# Fitting a minibinder to an actinomycete immunity protein

Let's begin with a valine. It sat in a loop of our target, an Immunity protein 35 domain-containing protein from Actinomycetes, and offered a binder both a greasy side chain to lean on and a backbone to pair with.

Here is the target: MVTKECAVELVKALLSRQRQESPWMARLPELAVDDVKEHALGWLVVWQSVEYIRSRDIGKMSVGHGPYLVDRQDGSIHHIPATTYAADVWEDLYLQQIRGVRPHDPLAAAVEALVHSEGTMAAMRHLRKHAPQLGLPQAKAYVMAVRDGDDPPEELVDLARTPERCPPPSISTLAGPVQ

And here is the starting binder, 77 residues long: PTPLEQALFLMDPGMLTFPEAVERISEEQLYLLIDYVRAPTRANGHSDDDDEETDEPAGPAFRLIRRMLEEKRRRRQ

Predicted structure:
């Protein structure tokens, strides 16, 4: 398990390495760790220009970036884009991209609960409200599978998952595990 | 790529200061970014009760984008 102090030192080292490896970046403002927040997945480390940290002058503020996540288990460092972080979708994206975990399917869970508590019609109504791209036969096949204790057909799960908005920018790995 | 996707790519880590971002990101792109990050925050358990009190509903990113918009509008005057 990576400690808060270790996570801070890892990010400091990364910021220093980035500056040394890119002569163009040596012309940019010097960067430092500004804040650290604990999370179950790791340490959310916020960095900023040293000048902004000292002055809080917005003219010195670095913008456009999100926090670096230092993985709690292995110390790898990942950048969570600011918009991905703000949209509150980064945890599921991190689990998918970095940990290889299938995302929880809240729609299938809700349909399962409704079919058992309120019946097939209520479950179909809910499913079609949240996944209107499913036709009646597809919605019925989905609900009947769940009622019978089966997973919904994968093709219907994929169809139901169509996002309503632009997919969030992906998380980038900046440094591998430290062991 | 859509205009929103282009705006998302302009938010490059550590490459811009606030004045540079105000210059380089268009007003249209800032509106797209605001709408993108303003999406309801149902997952956190806090409801719409907090949406009405202030112009700080989603946190630091939303506030920053709004300040960029305000500065961009001010520069046009």
């Amino acid at each position: 398990m990576v400690t808060k102090e270790c996570a801070v030192e890892l990010v400091k080292a990364l910021l220093s390495r980035q500056r040394q490896e890119s002569p163009w970046m040596a012309r940019l403002p010097e960067l430092a760790v500004d804040d650290v927040k604990e999370h179950a997945l790791g340490w959310l480390v916020v960095w900023q220009s040293v000048e902004y940290i000292r002055s809080r002058d917005i003219g010195k503020m670095s913008v456009g970036h999100g926090p670096y996540l230092v993985d709690r288990q292995d110390g790898s460092i990942h950048h969570i884009p600011a918009t991905t972080y703000a949209a509150d979708v980064w945890e599921d994206l991190y689990l998918q991209q970095i940990r290889g975990v299938r995302p929880h399917d809240p729609l299938a869970a809700a349909v399962e609960a409704l079919v058992h508590s309120e019946g097939t019609m209520a479950a179909m109504r809910h499913l079609r409200k949240h996944a209107p791209q499913l036709g009646l036969p597809q919605a019925k096949a989905y609900v009947m599978a769940v009622r019978d204790g089966d997973d919904p057909p994968e093709e219907l799960v994929d169809l139901a998952r169509t996002p309503e908005r632009c997919p969030p920018p992906s998380i980038s790995t900046l440094a591998g595990p430290v062991q | 790529p859509t205009p929103l996707e282009q705006a998302l790519f302009l938010m490059d880590p550590g490459m811009l200061t606030f004045p540079e971002a105000v210059e380089r990101i268009s007003e249209e792109q800032l509106y797209l970014l605001i709408d993108y990050v303003r999406a309801p925050t149902r997952a956190n358990g806090h409801s719409d009760d907090d949406d009405e009190e202030t112009d700080e509903p989603a946190g630091p990113a939303f506030r920053l984008i709004r300040r960029m918009l305000e500065e961009k509008r001010r520069r046009r005057q």

All the structures and outcomes here were predicted by computer, not measured, so real binding may differ.

That valine was V63. The binder's L16 hydrogen-bonded to its backbone, while F18, L64 and M68 gathered around it. Elsewhere, the binder's L8, Y36 and V37 rested against target T83. Each mutant was built on the best design so far, the incumbent, and judged against it.

## L16M+L64M

The binder bearing L16M+L64M was predicted to perform like the incumbent, our starting design, which stayed. In the binder's loop, M16 kept the backbone hydrogen bond to target V63, and in helix 4, M64 still touched target M61 and V63. Flexible, nonpolar methionine apparently stood in for leucine.

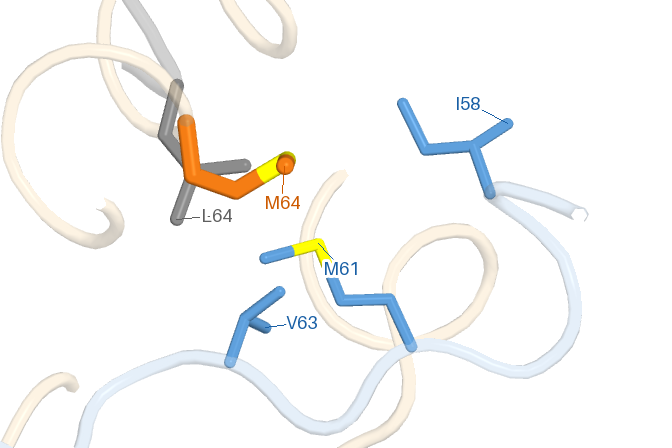
L64M beside target I58, M61 and V63, with the old side chain gray, the new one orange and target residues blue. Each close-up shows one of several predicted models, with close polar atoms joined by dashes; the text goes by what most predictions agree on, which may be fewer bonds.

## P19S+L33Q

So here was the deal with P19S+L33Q: it was predicted to bind far worse. Binder P19, in helix 2, had rested on target G59, while L33, in helix 3, had grazed target T83. Both became polar, but the mutant could not be placed reliably, so we cannot assign the blame.

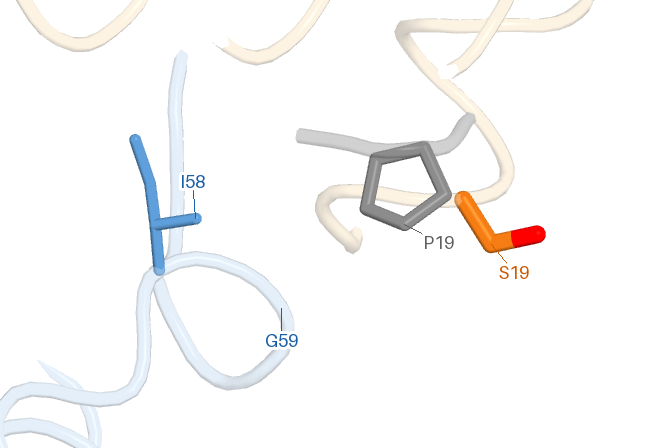
P19S beside target I58 and G59.

## A43V

Predicted binding after A43V was about the same. Neither side chain at this helix 3 position made lasting contact with the target, so the extra bulk presumably had nothing to grip.

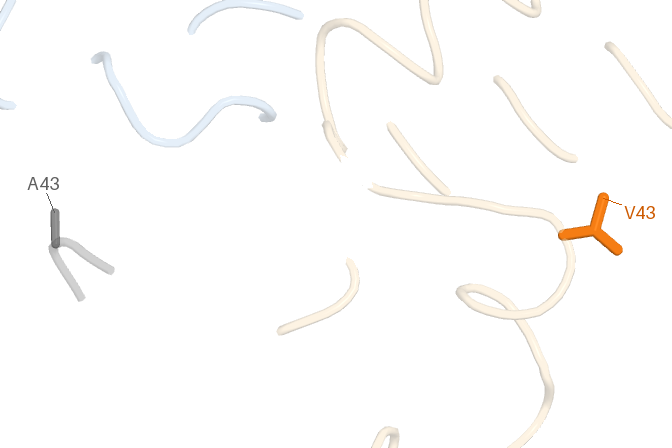
A43V, with the old binder laid onto the new pose and no target residue near enough to draw.

## P19N+R67W

In the P19N+R67W mutant, the modelled bond with the target was weaker than in the incumbent. Binder N19 only brushed target G59, where proline had packed, and W67 in helix 4 took over arginine's contact with target I58. A new hydrogen bond from the binder's G14 backbone to target H65 did not compensate. Losing the rigid proline may have hurt, though so might adding tryptophan.

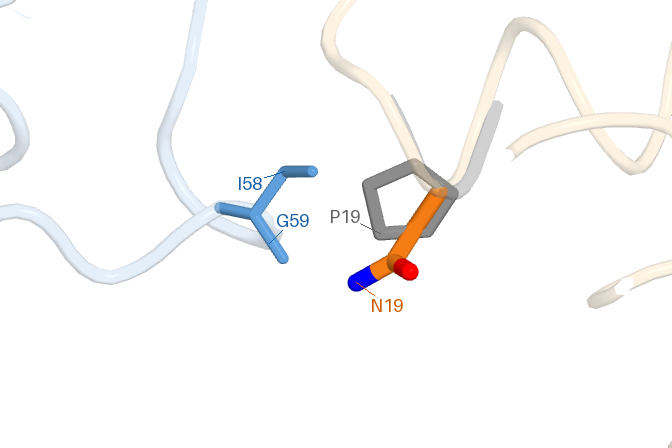
P19N beside target I58 and G59.

## E5D

The binder bearing E5D roughly matched the incumbent in the predictions. This helix 1 residue kept its charge and, long or short, scarcely reached target C166.

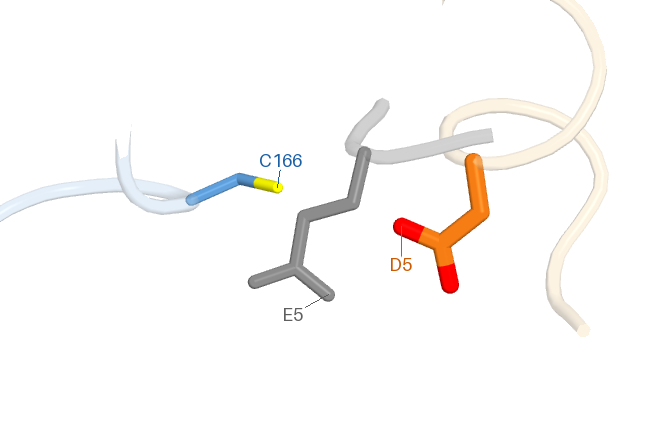
E5D beside target C166.

## G14L+L64A

As for G14L+L64A, it was expected to bind far worse, and no dependable arrangement emerged. The binder's loop residue G14 had skimmed target W47, V63 and H65, and L64 had covered target M61 and V63. Leucine may have crowded the loop, or alanine may have left a hydrophobic gap.

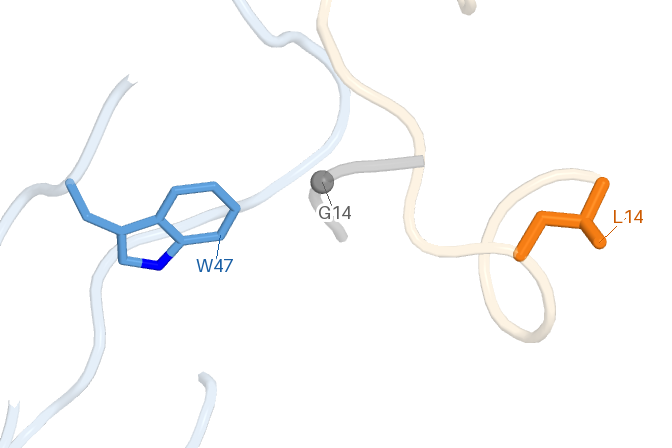
G14L near target W47, with the mutant laid onto the earlier design's pose.

## V37Y+L64F

Computed binding after V37Y+L64F was far weaker. Binder V37, in helix 3, had fitted against target T83 and A86, and L64 against target M61 and V63. An aromatic ring was perhaps too large for one site or both, but the complex was too uncertain to tell.

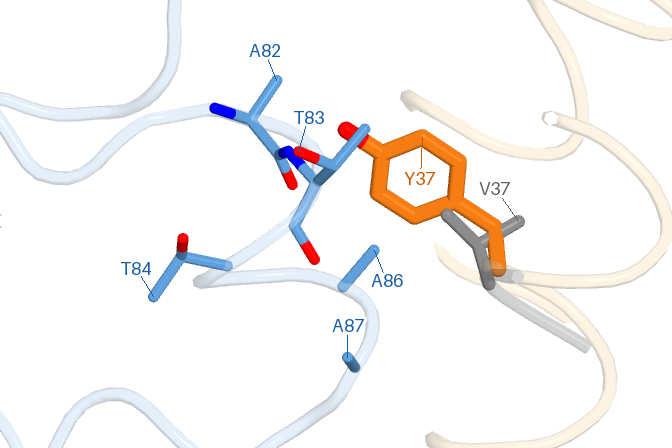
V37Y near target T83, A86 and A87, with the mutant laid onto the earlier design's pose.

## L16G+L33G

In the L16G+L33G mutant, the predicted hold on the target was weaker than the incumbent's. Binder G16 kept the backbone bond to target V63, which needs no side chain. However, binder M68 came away from that valine, and position 33 lost its faint touch on target T83. The glycines may have loosened the loop or helix 3.

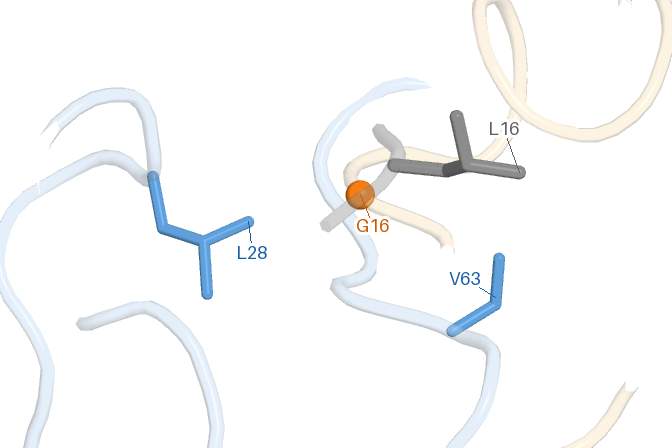
L16G beside target L28 and V63.

## Y36L

The binder bearing Y36L was predicted to underperform the incumbent. From helix 3, tyrosine had spanned target T83 and C166 and hydrogen-bonded to the C166 backbone. Leucine reached only T83. With a lone substitution, we can reasonably infer that the ring's reach, its hydroxyl or both mattered.

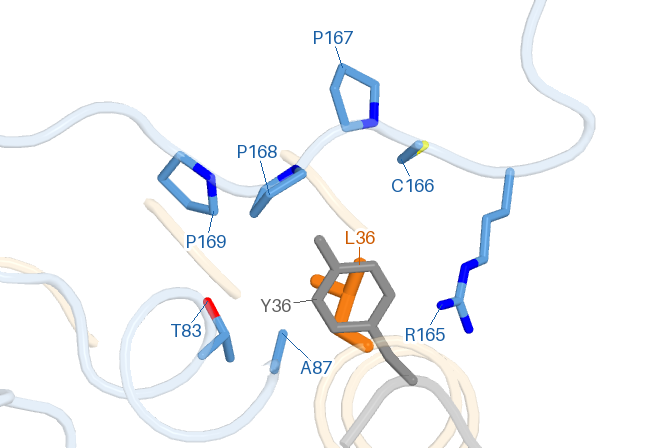
Y36L among target residues including T83, C166 and P167.

## T41R+R67A

Here was the deal with T41R+R67A: it was predicted to bind far better, and it replaced the starting design as incumbent. In helix 3, R41 grazed target A86 and A87, where threonine had made no lasting contact, while A67 largely let go of target I58.

Now notice what happened farther off. Binder M11 settled on target V63, and binder D12 gained hydrogen bonds to the backbone of target A82 and T83. The binder may have seated itself more snugly, though neither substitution can take sole credit.

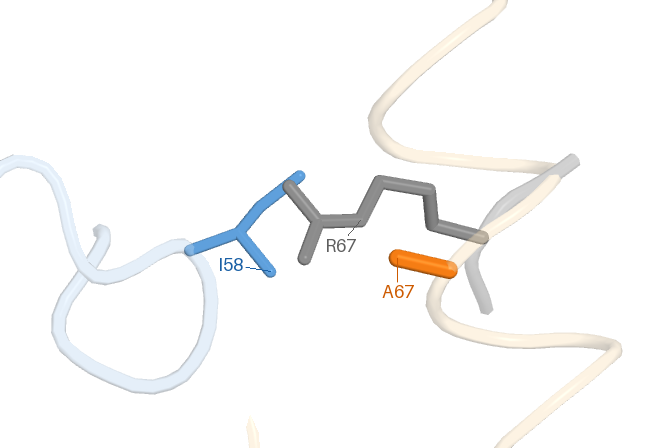
R67A beside target I58.

## L4F+L64F

Modelled binding after L4F+L64F was far weaker. In helix 1, F4 pressed on target C166, which leucine had only grazed, while F64 kept target M61 and V63 but lost I58. Despite gains elsewhere, the newly acquired contacts of binder M11 and D12 vanished. The rings may have wedged the surfaces out of register.

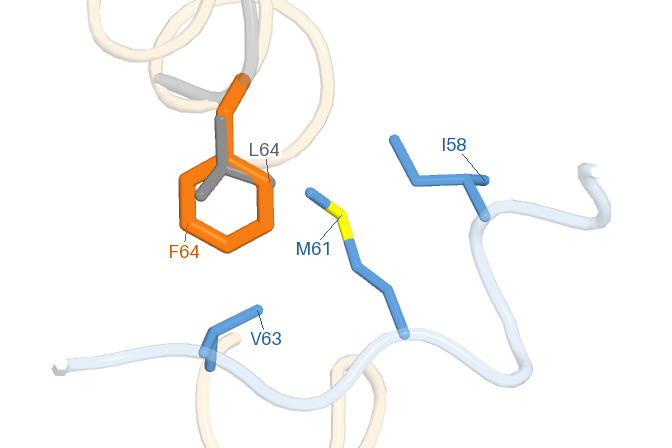
L64F beside target I58, M61 and V63.

## L8V+D12Q

In the L8V+D12Q mutant, computed affinity fell below the incumbent's. In helix 1, V8 traded target T83 for P169, and Q12 also met P169, abandoning aspartate's hydrogen bonds to target A82 and T83. The binder shifted, and its L16 and F18 lost their backbone pairing with target V63 and M61. Glutamine was possibly too long, though the smaller valine may have contributed.

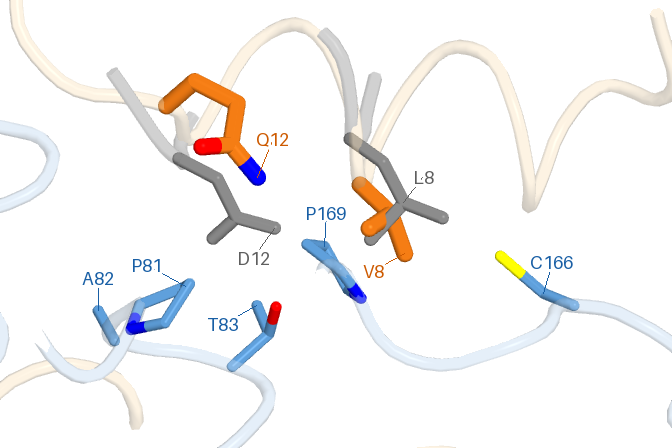
D12Q and L8V with target P81, A82, T83, C166 and P169.

## E20P+Y36F

The binder bearing E20P+Y36F fell far short of the incumbent in the predictions and found no convincing position. Binder Y36 had hydrogen-bonded to the backbone of target C166 and P167, and phenylalanine lacks the necessary hydroxyl. Binder E20 had no steady partner, but proline could have distorted helix 2.

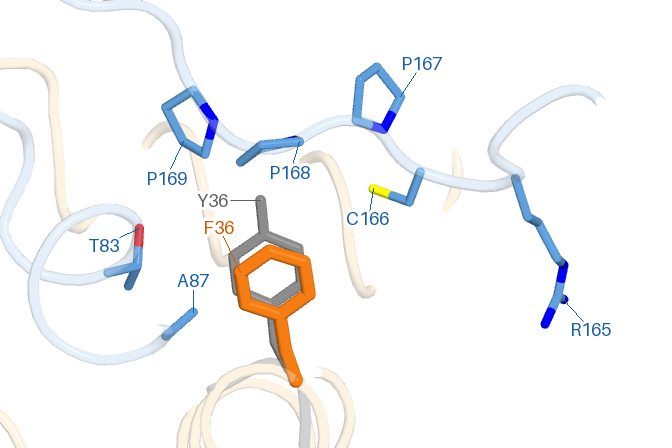
Y36F among target residues including T83, C166 and P167.

## A61F

As for A61F, it was expected to bind better, and it became the incumbent. Alanine in helix 4 had hardly reached target A86. Phenylalanine lay against both T83 and A86, and binder V37 also closed onto that threonine. The ring probably filled spare room along the target's helix.

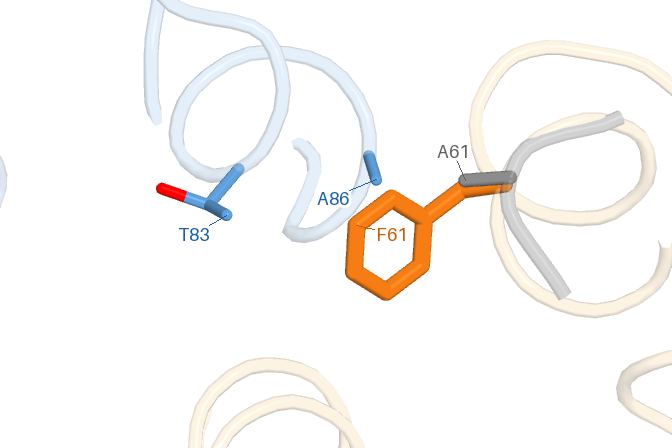
A61F beside target T83 and A86.

## P57A+A58V

Predicted binding after P57A+A58V was about the same, so neither substitution was kept. In the binder's loop, A57 retained target Y85 but lost D88, and V58 in helix 4 merely skimmed target A86, as alanine had. New contacts, including a hydrogen bond from binder H46 to target D88, may have offset the loss.

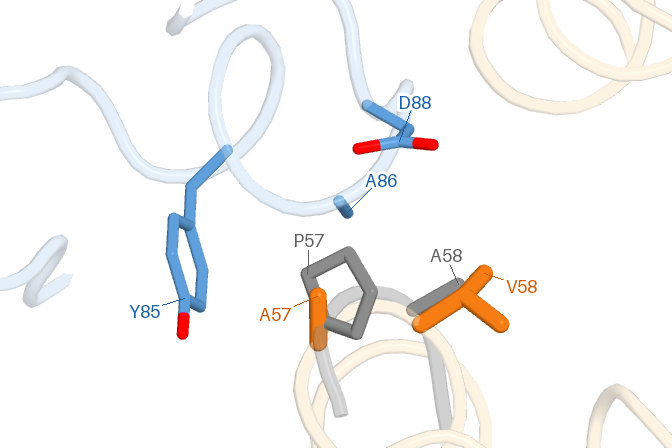
P57A and A58V with target Y85, A86 and D88.

## L4G

In the L4G mutant, the modelled bond with the target was weaker than in the incumbent. Glycine gave up leucine's contact with target C166. Binder M11 also left target V63, and binder D12 lost its bonds to the backbone of target A82 and T83. Leucine seems to have steadied helix 1.

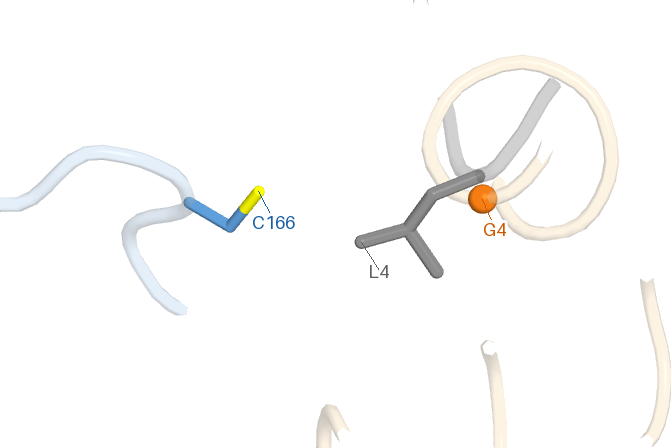
L4G beside target C166.

## D12N+P13Y

The binder bearing D12N+P13Y was predicted to outperform the incumbent, and took its place. N12, neutral but similar in size to aspartate, preserved the hydrogen bonds to target A82 and T83. Next door in helix 1, Y13 lay against target H79, which proline had scarcely reached.

Binder T17 lost touch with target P29, but the backbones of binder G14 and M15 gained hydrogen bonds to target W24 and R27, respectively. This broader contact plausibly helped, although neither substitution was tested alone.

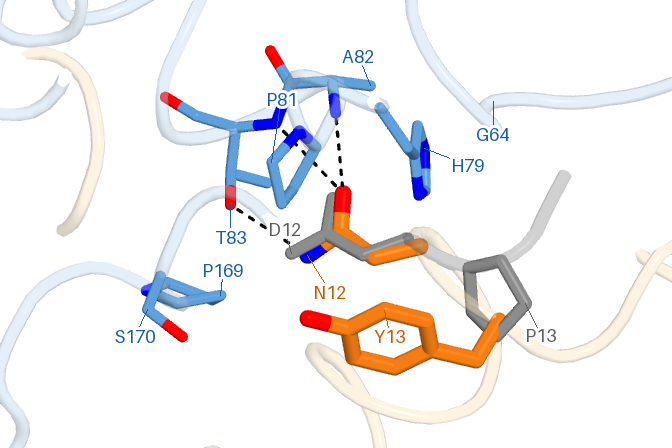
D12N and P13Y among target residues including H79, P81, A82 and T83.

## What this target wants

The best design carried D12N+P13Y+T41R+A61F+R67A and was predicted to bind far better than the start, with a confidently modelled interface.

Here is its sequence: PTPLEQALFLMNYGMLTFPEAVERISEEQLYLLIDYVRAPRRANGHSDDDDEETDEPAGPFFRLIRAMLEEKRRRRQ

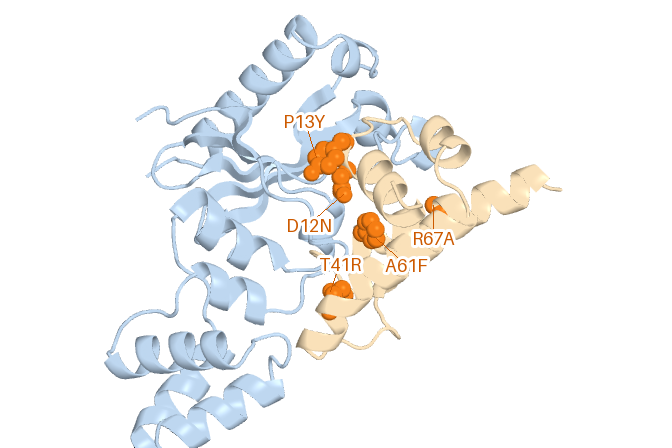
The whole final complex, with the target pale blue, the binder pale orange and side chains that differ from the start as orange spheres.

So what should you take home? The predictions favored a binder whose L16 and F18 paired backbones with the target's V63 loop, supported by leucine or methionine at binder position 64. Around target A82 to A86, they favored a short hydrogen-bonding side chain at 12, valine at 37 and phenylalanine at 61. Toward target C166, they preferred tyrosine at 36 and leucine at 4. The binder's R41 with A67, and N12 with Y13, were supported only as pairs.

The predictions argued directly against glycine at binder position 4 and leucine at 36. More tentatively, since these came in double mutants, they suggested avoiding phenylalanine or alanine at 64, glutamine at 12, extra bulk at 14 or 37, and the loss of P19 or L33.